Interviewer: What surface of the target does this binder cover?

Designer: A strand edge and a neighbouring, largely hydrophobic patch of helices and loops on the Chorein N-terminal domain of VPS13, an intermembrane lipid transfer protein from Chaetomium thermophilum. The 91-residue minibinder pairs strands with that edge and lays helices over the patch. All structures and outcomes here are model predictions, untested by experiment.

Interviewer: The target sequence is: LEGLVAGLLNRFLGMYVKNFDPKQLKWEVWNGKVRLDNLELQREALDQLKLPINVIKGHLGHLVLHIPWKTLASEQVKINIEDVFLLASPKEEAEYDEDEEARRRHRLKMEKLD

The starting binder is: NHLIVIPIPKMDLTAPFDKKKVRKFLNTLPGRDAEVIGTILKQAMKDMPKLALEETAIAEKELADKDSPEAQKDKETVKKLRERWEASGNN

Does predicted binding survive glutamine in place of Pro7, isoleucine in place of Thr39 and valine in place of Thr77?

Designer: Yes, about intact. Binder Gln7 gains hydrogen bonds to target Asp83, while position 39 loses one to target His106. Gains and losses may cancel. Only improvements are carried forward, so the starting design stays.

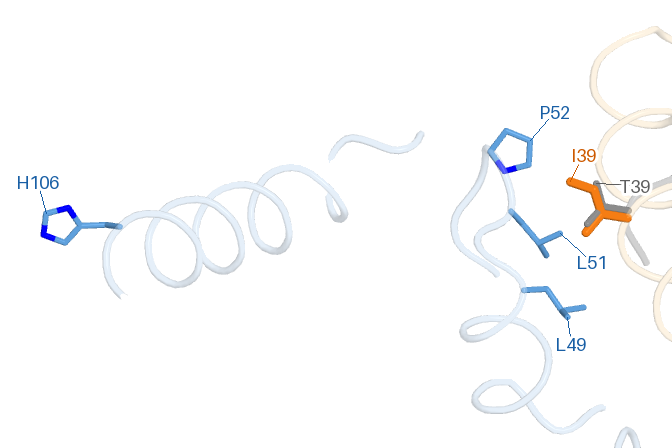
Isoleucine (orange) in place of Thr39 (gray), with target Leu49, Leu51, Pro52 and His106 in blue. Only one of the repeated predictions is pictured each time, with dashes for its possible hydrogen bonds; a bond that most other predictions lack is treated as absent in the text.

Interviewer: Would glutamate in place of Asp12, isoleucine in place of Glu35 and valine in place of Thr77 weaken predicted binding?

Designer: No, it improves, and all three are kept. Binder Ile35 gives up a salt bridge to target Arg103 but stays against Pro52, a suitable nonpolar partner. The strand pairing also slips by two residues, so binder Ile4, Ile6 and Ile8 bond to the backbone of target Ala88, Leu86 and Val84. No single replacement can take the credit.

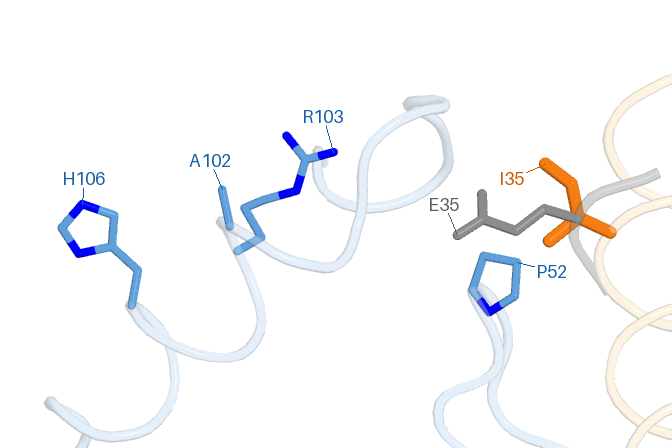
Isoleucine in place of Glu35, with target Pro52 and Arg103.

Interviewer: Does the variant with phenylalanine in place of Met48 outperform this new best design?

Designer: No, they are predicted to perform alike. Methionine touches target Phe12, and the ring reaches Leu8 too, without evident benefit.

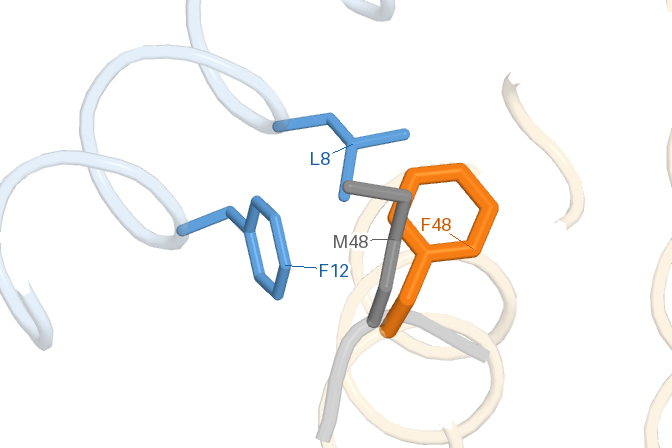
Phenylalanine in place of Met48, with target Leu8 and Phe12.

Interviewer: Does modelled binding withstand isoleucine in place of Met11, arginine in place of Ala34 and proline in place of Ala87?

Designer: No, it weakens. Binder position 11 keeps its backbone bond to target Ile81 but loses the packing there. Binder Arg34 approaches the like charge of target Arg103, and proline may disturb the binder's last helix. Any of these could contribute.

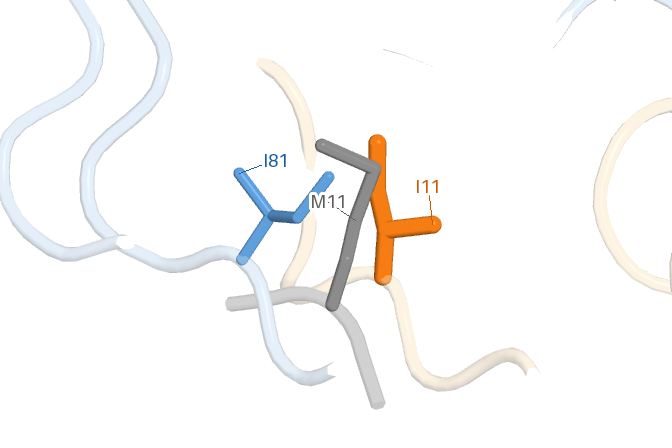
Isoleucine in place of Met11, with target Ile81.

Interviewer: Would a variant with aspartate in place of Thr14 and valine in place of Ala15 bind less well?

Designer: No, it is expected to bind about as well. Binder Asp14 trades a hydrogen bond with target Gln76 for a salt bridge with Lys78. Binder Val15 adds packing against target Val77 and Ile79, but the pair brings no net advantage.

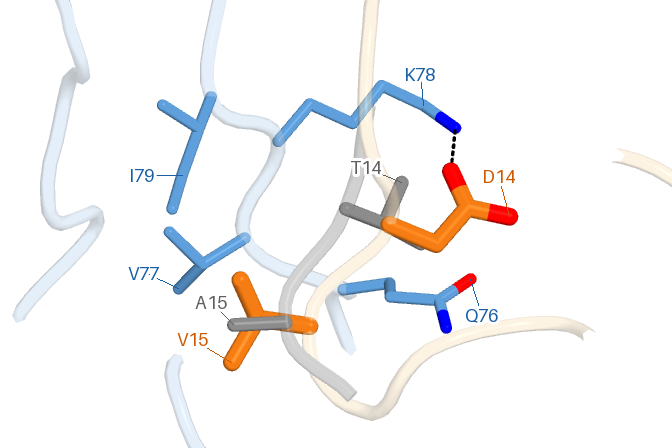
Aspartate in place of Thr14 and valine in place of Ala15, with target Gln76 through Ile79.

Interviewer: Do glutamine in place of Val5 and tryptophan in place of both Ala15 and Leu51 beat the best design so far?

Designer: No, the variant is predicted to underperform. Binder Gln5 still meets target Phe85, while the tryptophan at 15 adds target Leu8 and Val77, and the one at 51 adds Met15. Binder Asp47 loses its own contact with that methionine, so the bulky rings may displace existing interactions.

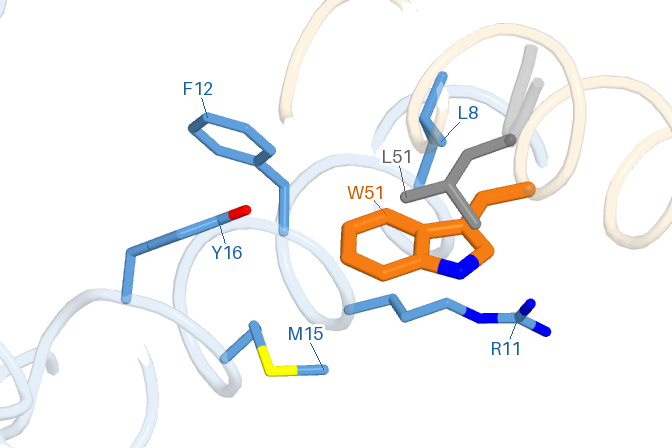
Tryptophan in place of binder Leu51, with target Arg11, Phe12 and Met15.

Interviewer: Does computed binding survive leucine in place of Met48 and tyrosine in place of Leu51?

Designer: Yes, essentially unchanged. Both keep touching target Phe12, with the leucine adding Leu8 and the tyrosine Met15. Elsewhere, binder Asp47 and Glu55 lose packing against the target, which may offset that.

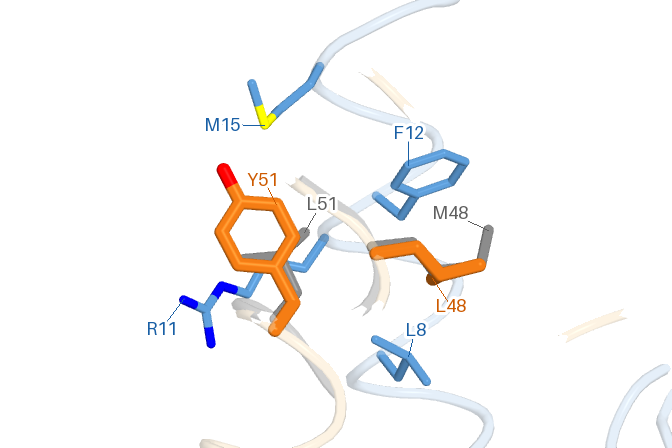
Tyrosine in place of binder Leu51 and leucine in place of Met48, with target Leu8, Phe12 and Met15.

Interviewer: Would tyrosine in place of Leu51, on its own, bind less well?

Designer: Yes, less well in the prediction. The tyrosine reaches target Met15 but loses Phe12, which leucine touches. It retains that contact alongside binder Leu48, suggesting that the ring's fit depends on its neighbour.

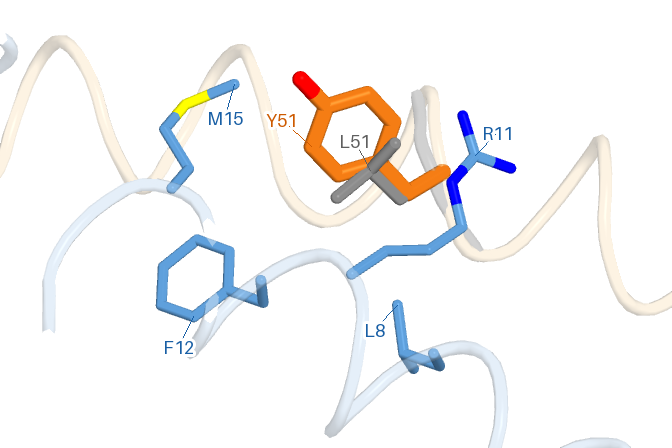
Tyrosine in place of binder Leu51, with target Arg11, Phe12 and Met15.

Interviewer: Does valine in place of Leu3 outperform the best design so far?

Designer: No, their computed binding is similar. The smaller side chain keeps target Leu87 and adds target Ile56, so this loop position seems to accept either aliphatic residue.

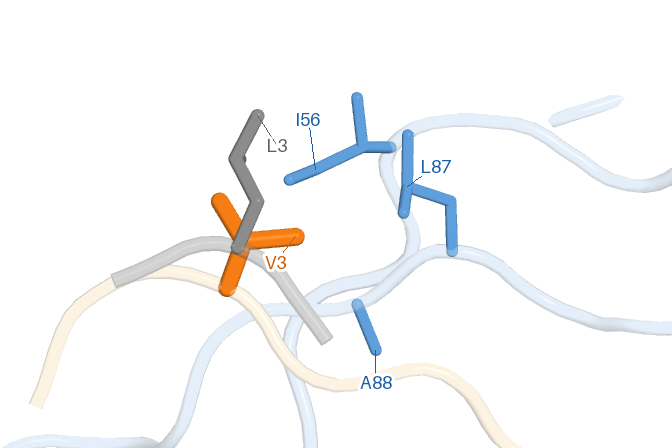
Valine in place of Leu3, with target Ile56 and Leu87.

Interviewer: Does predicted binding hold with tyrosine in place of Val36 and tryptophan in place of Leu51?

Designer: No, it weakens. Binder Tyr36 loses valine's contact with the target's own Leu51. The tryptophan spreads onto target Met15 and Tyr16, while binder Ala44 parts from target Phe12. Crowding is plausible at either site.

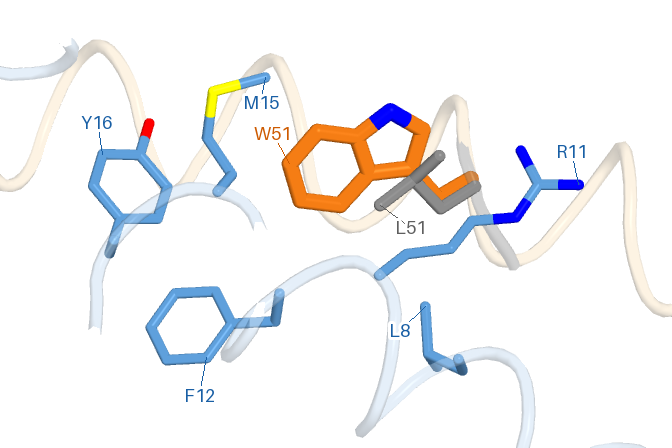
Tryptophan in place of binder Leu51, with target Phe12, Met15 and Tyr16.

Interviewer: Would phenylalanine in place of Leu51 lower the expected affinity?

Designer: No, it stays about level. The ring keeps target Arg11 and Phe12 and adds Met15. Smaller than tryptophan and lacking tyrosine's hydroxyl, it may be easier to accommodate, but leucine stays.

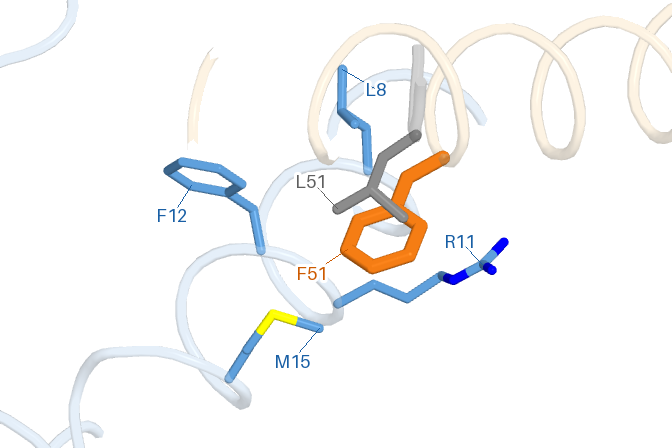
Phenylalanine in place of binder Leu51, with target Arg11, Phe12 and Met15.

Interviewer: Does isoleucine in place of Thr56 outdo the best design so far?

Designer: Yes, it is predicted to bind better and is carried forward. Both side chains rest on target Leu4. Isoleucine has no hydroxyl and more hydrocarbon, which probably suits that leucine better, although no new partner appears.

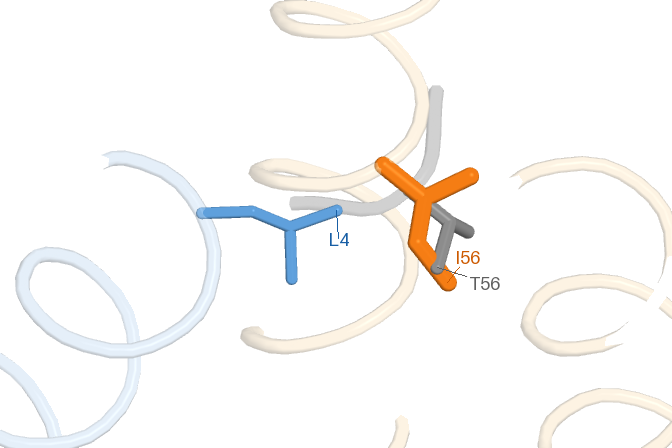
Isoleucine in place of Thr56, with target Leu4.

Interviewer: Does modelled binding survive tryptophan in place of Lys42, phenylalanine in place of Glu55 and methionine in place of Val77?

Designer: No, it declines. The tryptophan gains target Lys109 and Lys112, and the methionine gains Ala73, but binder Phe55 cannot form glutamate's salt bridge with target Arg11. That loss is a plausible cause, though it is not isolated.

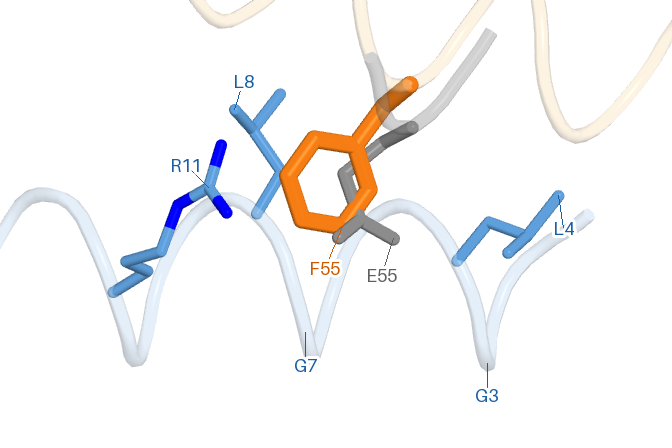
Phenylalanine in place of Glu55, with target Gly7, Leu8 and Arg11.

Interviewer: Would a variant with phenylalanine in place of His2 and isoleucine in place of both Leu13 and Ala15 bind less well?

Designer: Yes, its predicted binding is far worse. Binder Phe2 only grazes target Pro90, where histidine rests, and binder Ile56 loses target Leu4. Yet both new isoleucines keep their backbone bonds to the target strand, so the contacts don't explain so large a drop.

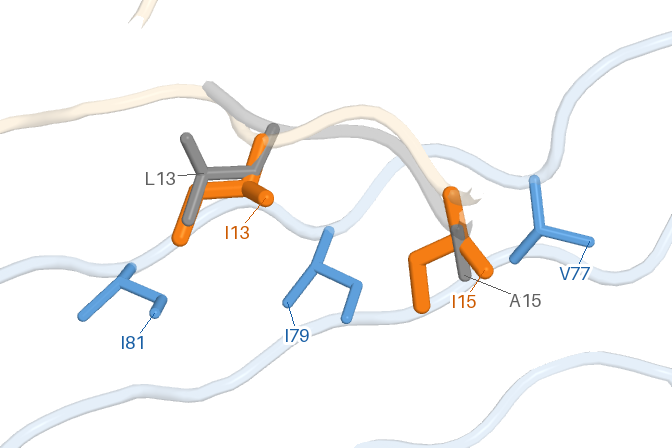
Isoleucine in place of both Leu13 and Ala15, with target Val77, Ile79 and Ile81.

Interviewer: Do glutamine in place of Pro7 and isoleucine in place of Thr39 improve on the best design so far?

Designer: Yes, the variant is predicted to outperform it, and both are kept. They retain their respective target partners, Phe85 and Leu51, while binder Ile8 and Pro9 gain backbone bonds to target Asp83. Removing proline may let the strand pair better. The same pair, with binder Val77, is neutral in the starting design, so the benefit may depend on the shifted strand.

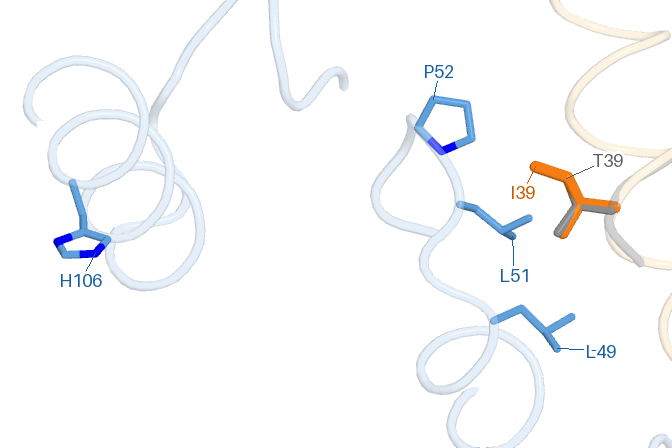
Isoleucine in place of Thr39, with target Leu49, Leu51 and Pro52.

Interviewer: Does computed binding withstand arginine in place of Pro9, tyrosine in place of Ala44 and glutamine in place of Glu54?

Designer: No, it weakens. Binder Arg9 gains a salt bridge to target Asp83, but binder Gln54 reduces the one with target Arg11 to a hydrogen bond. The tyrosine puts much more bulk against target Phe12. Their effects can't be separated.

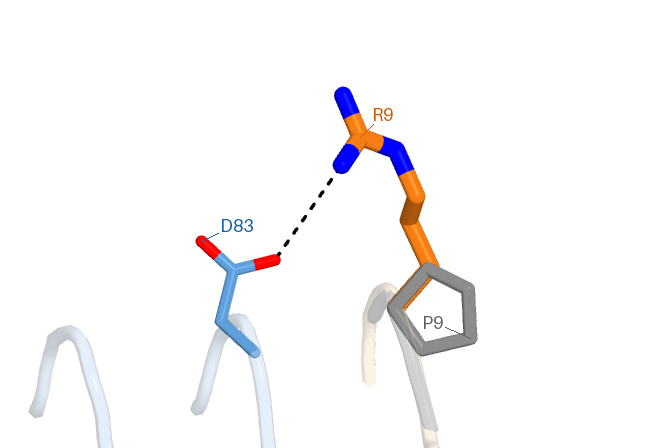
Arginine in place of Pro9, with target Asp83.

Interviewer: Would proline in place of Gly31 reduce predicted binding?

Designer: No, it is about the same. Glycine has no lasting target contact, and the proline's new backbone bond to target Arg107 brings no evident gain.

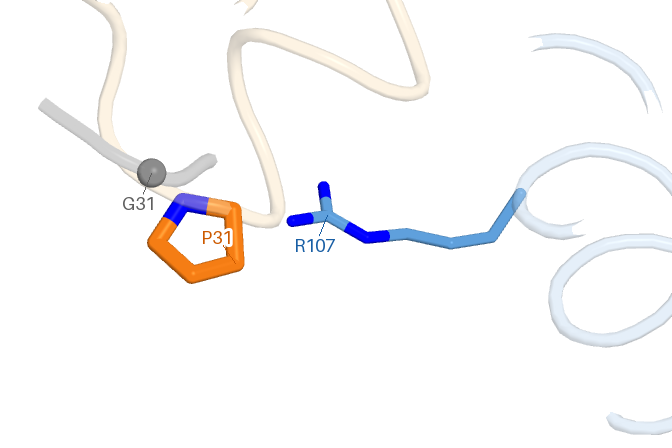
Proline in place of Gly31, with target Arg107.

Interviewer: Does phenylalanine in place of Met48 outperform the best design as it now stands?

Designer: No, it is predicted to underperform. The ring touches target Leu8 and Leu9 as well as Phe12, but binder Ile56 loses target Leu4. A ring tolerated earlier may now disturb the helix's fit.

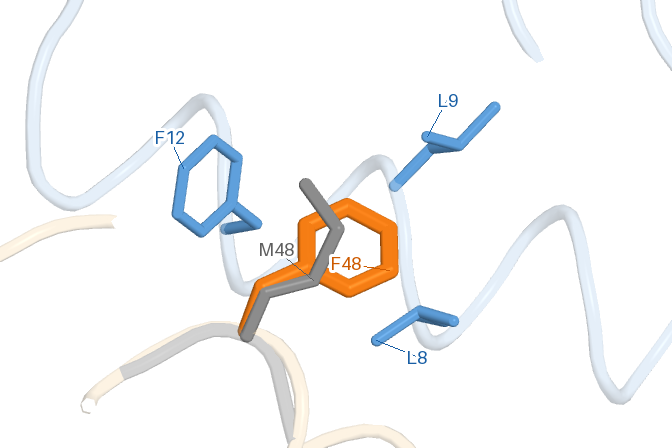
Phenylalanine in place of Met48, with target Leu8, Leu9 and Phe12.

Interviewer: Does expected binding survive serine in place of Asn1 together with phenylalanine in place of Met48?

Designer: No, it weakens. Asparagine has no stable partner, and serine merely brushes target Pro90. The ring again adds target Leu8 and Leu9 while binder Ile56 loses Leu4, so serine appears to offer no rescue.

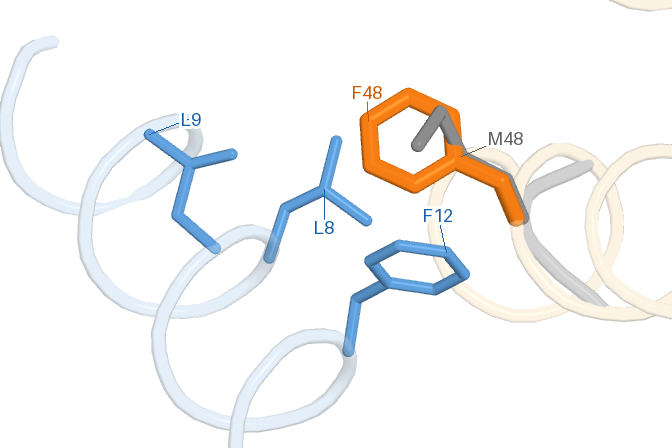
Phenylalanine in place of Met48, with target Leu8, Leu9 and Phe12.

Interviewer: Which design is best overall?

Designer: The one carrying Gln7, Glu12, Ile35, Ile39, Ile56 and Val77. It is predicted to bind far better than the start, with a confidently modelled interface. Its sequence is: NHLIVIQIPKMELTAPFDKKKVRKFLNTLPGRDAIVIGIILKQAMKDMPKLALEEIAIAEKELADKDSPEAQKDKEVVKKLRERWEASGNN

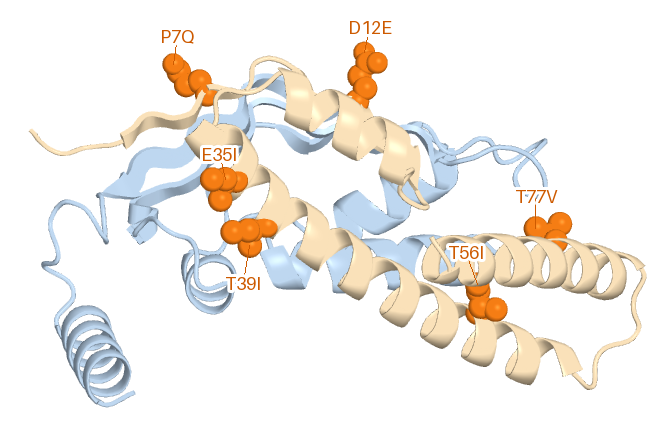
The final complex, with the target pale blue, the binder pale orange and side chains that differ from the start as orange spheres.

Interviewer: What does this target want from a binder?

Designer: The predictions favor backbone pairing along target Val77 to Ala88, supplied by binder residues 4 to 15, with hydrophobic side chains at 4, 6, 8 and 11. They also favor aliphatic residues on the helix: binder Ile35, Val36, Ile39 and Ile40 over the target's Leu46 to Ile53 stretch, binder Met48 and Leu51 on target Phe12, and binder Ile56 on target Leu4, the only gain traced to a single replacement. Polar contacts complete the interface, with binder Glu54 and Glu55 bridging to target Arg11, binder Asp47 bonding to target Tyr16, and binder Arg84 holding the target backbone around Ala73.

The predictions argue against phenylalanine at binder position 48 and tyrosine alone at 51. Less certainly, because other replacements accompany them, they disfavor tryptophan at 51, the loss of either glutamate facing target Arg11, and positive charge near target Arg103. Large rings often touch more of this surface without improving predicted binding, so moderate-sized nonpolar side chains that preserve their neighbours' contacts are the better-supported choice.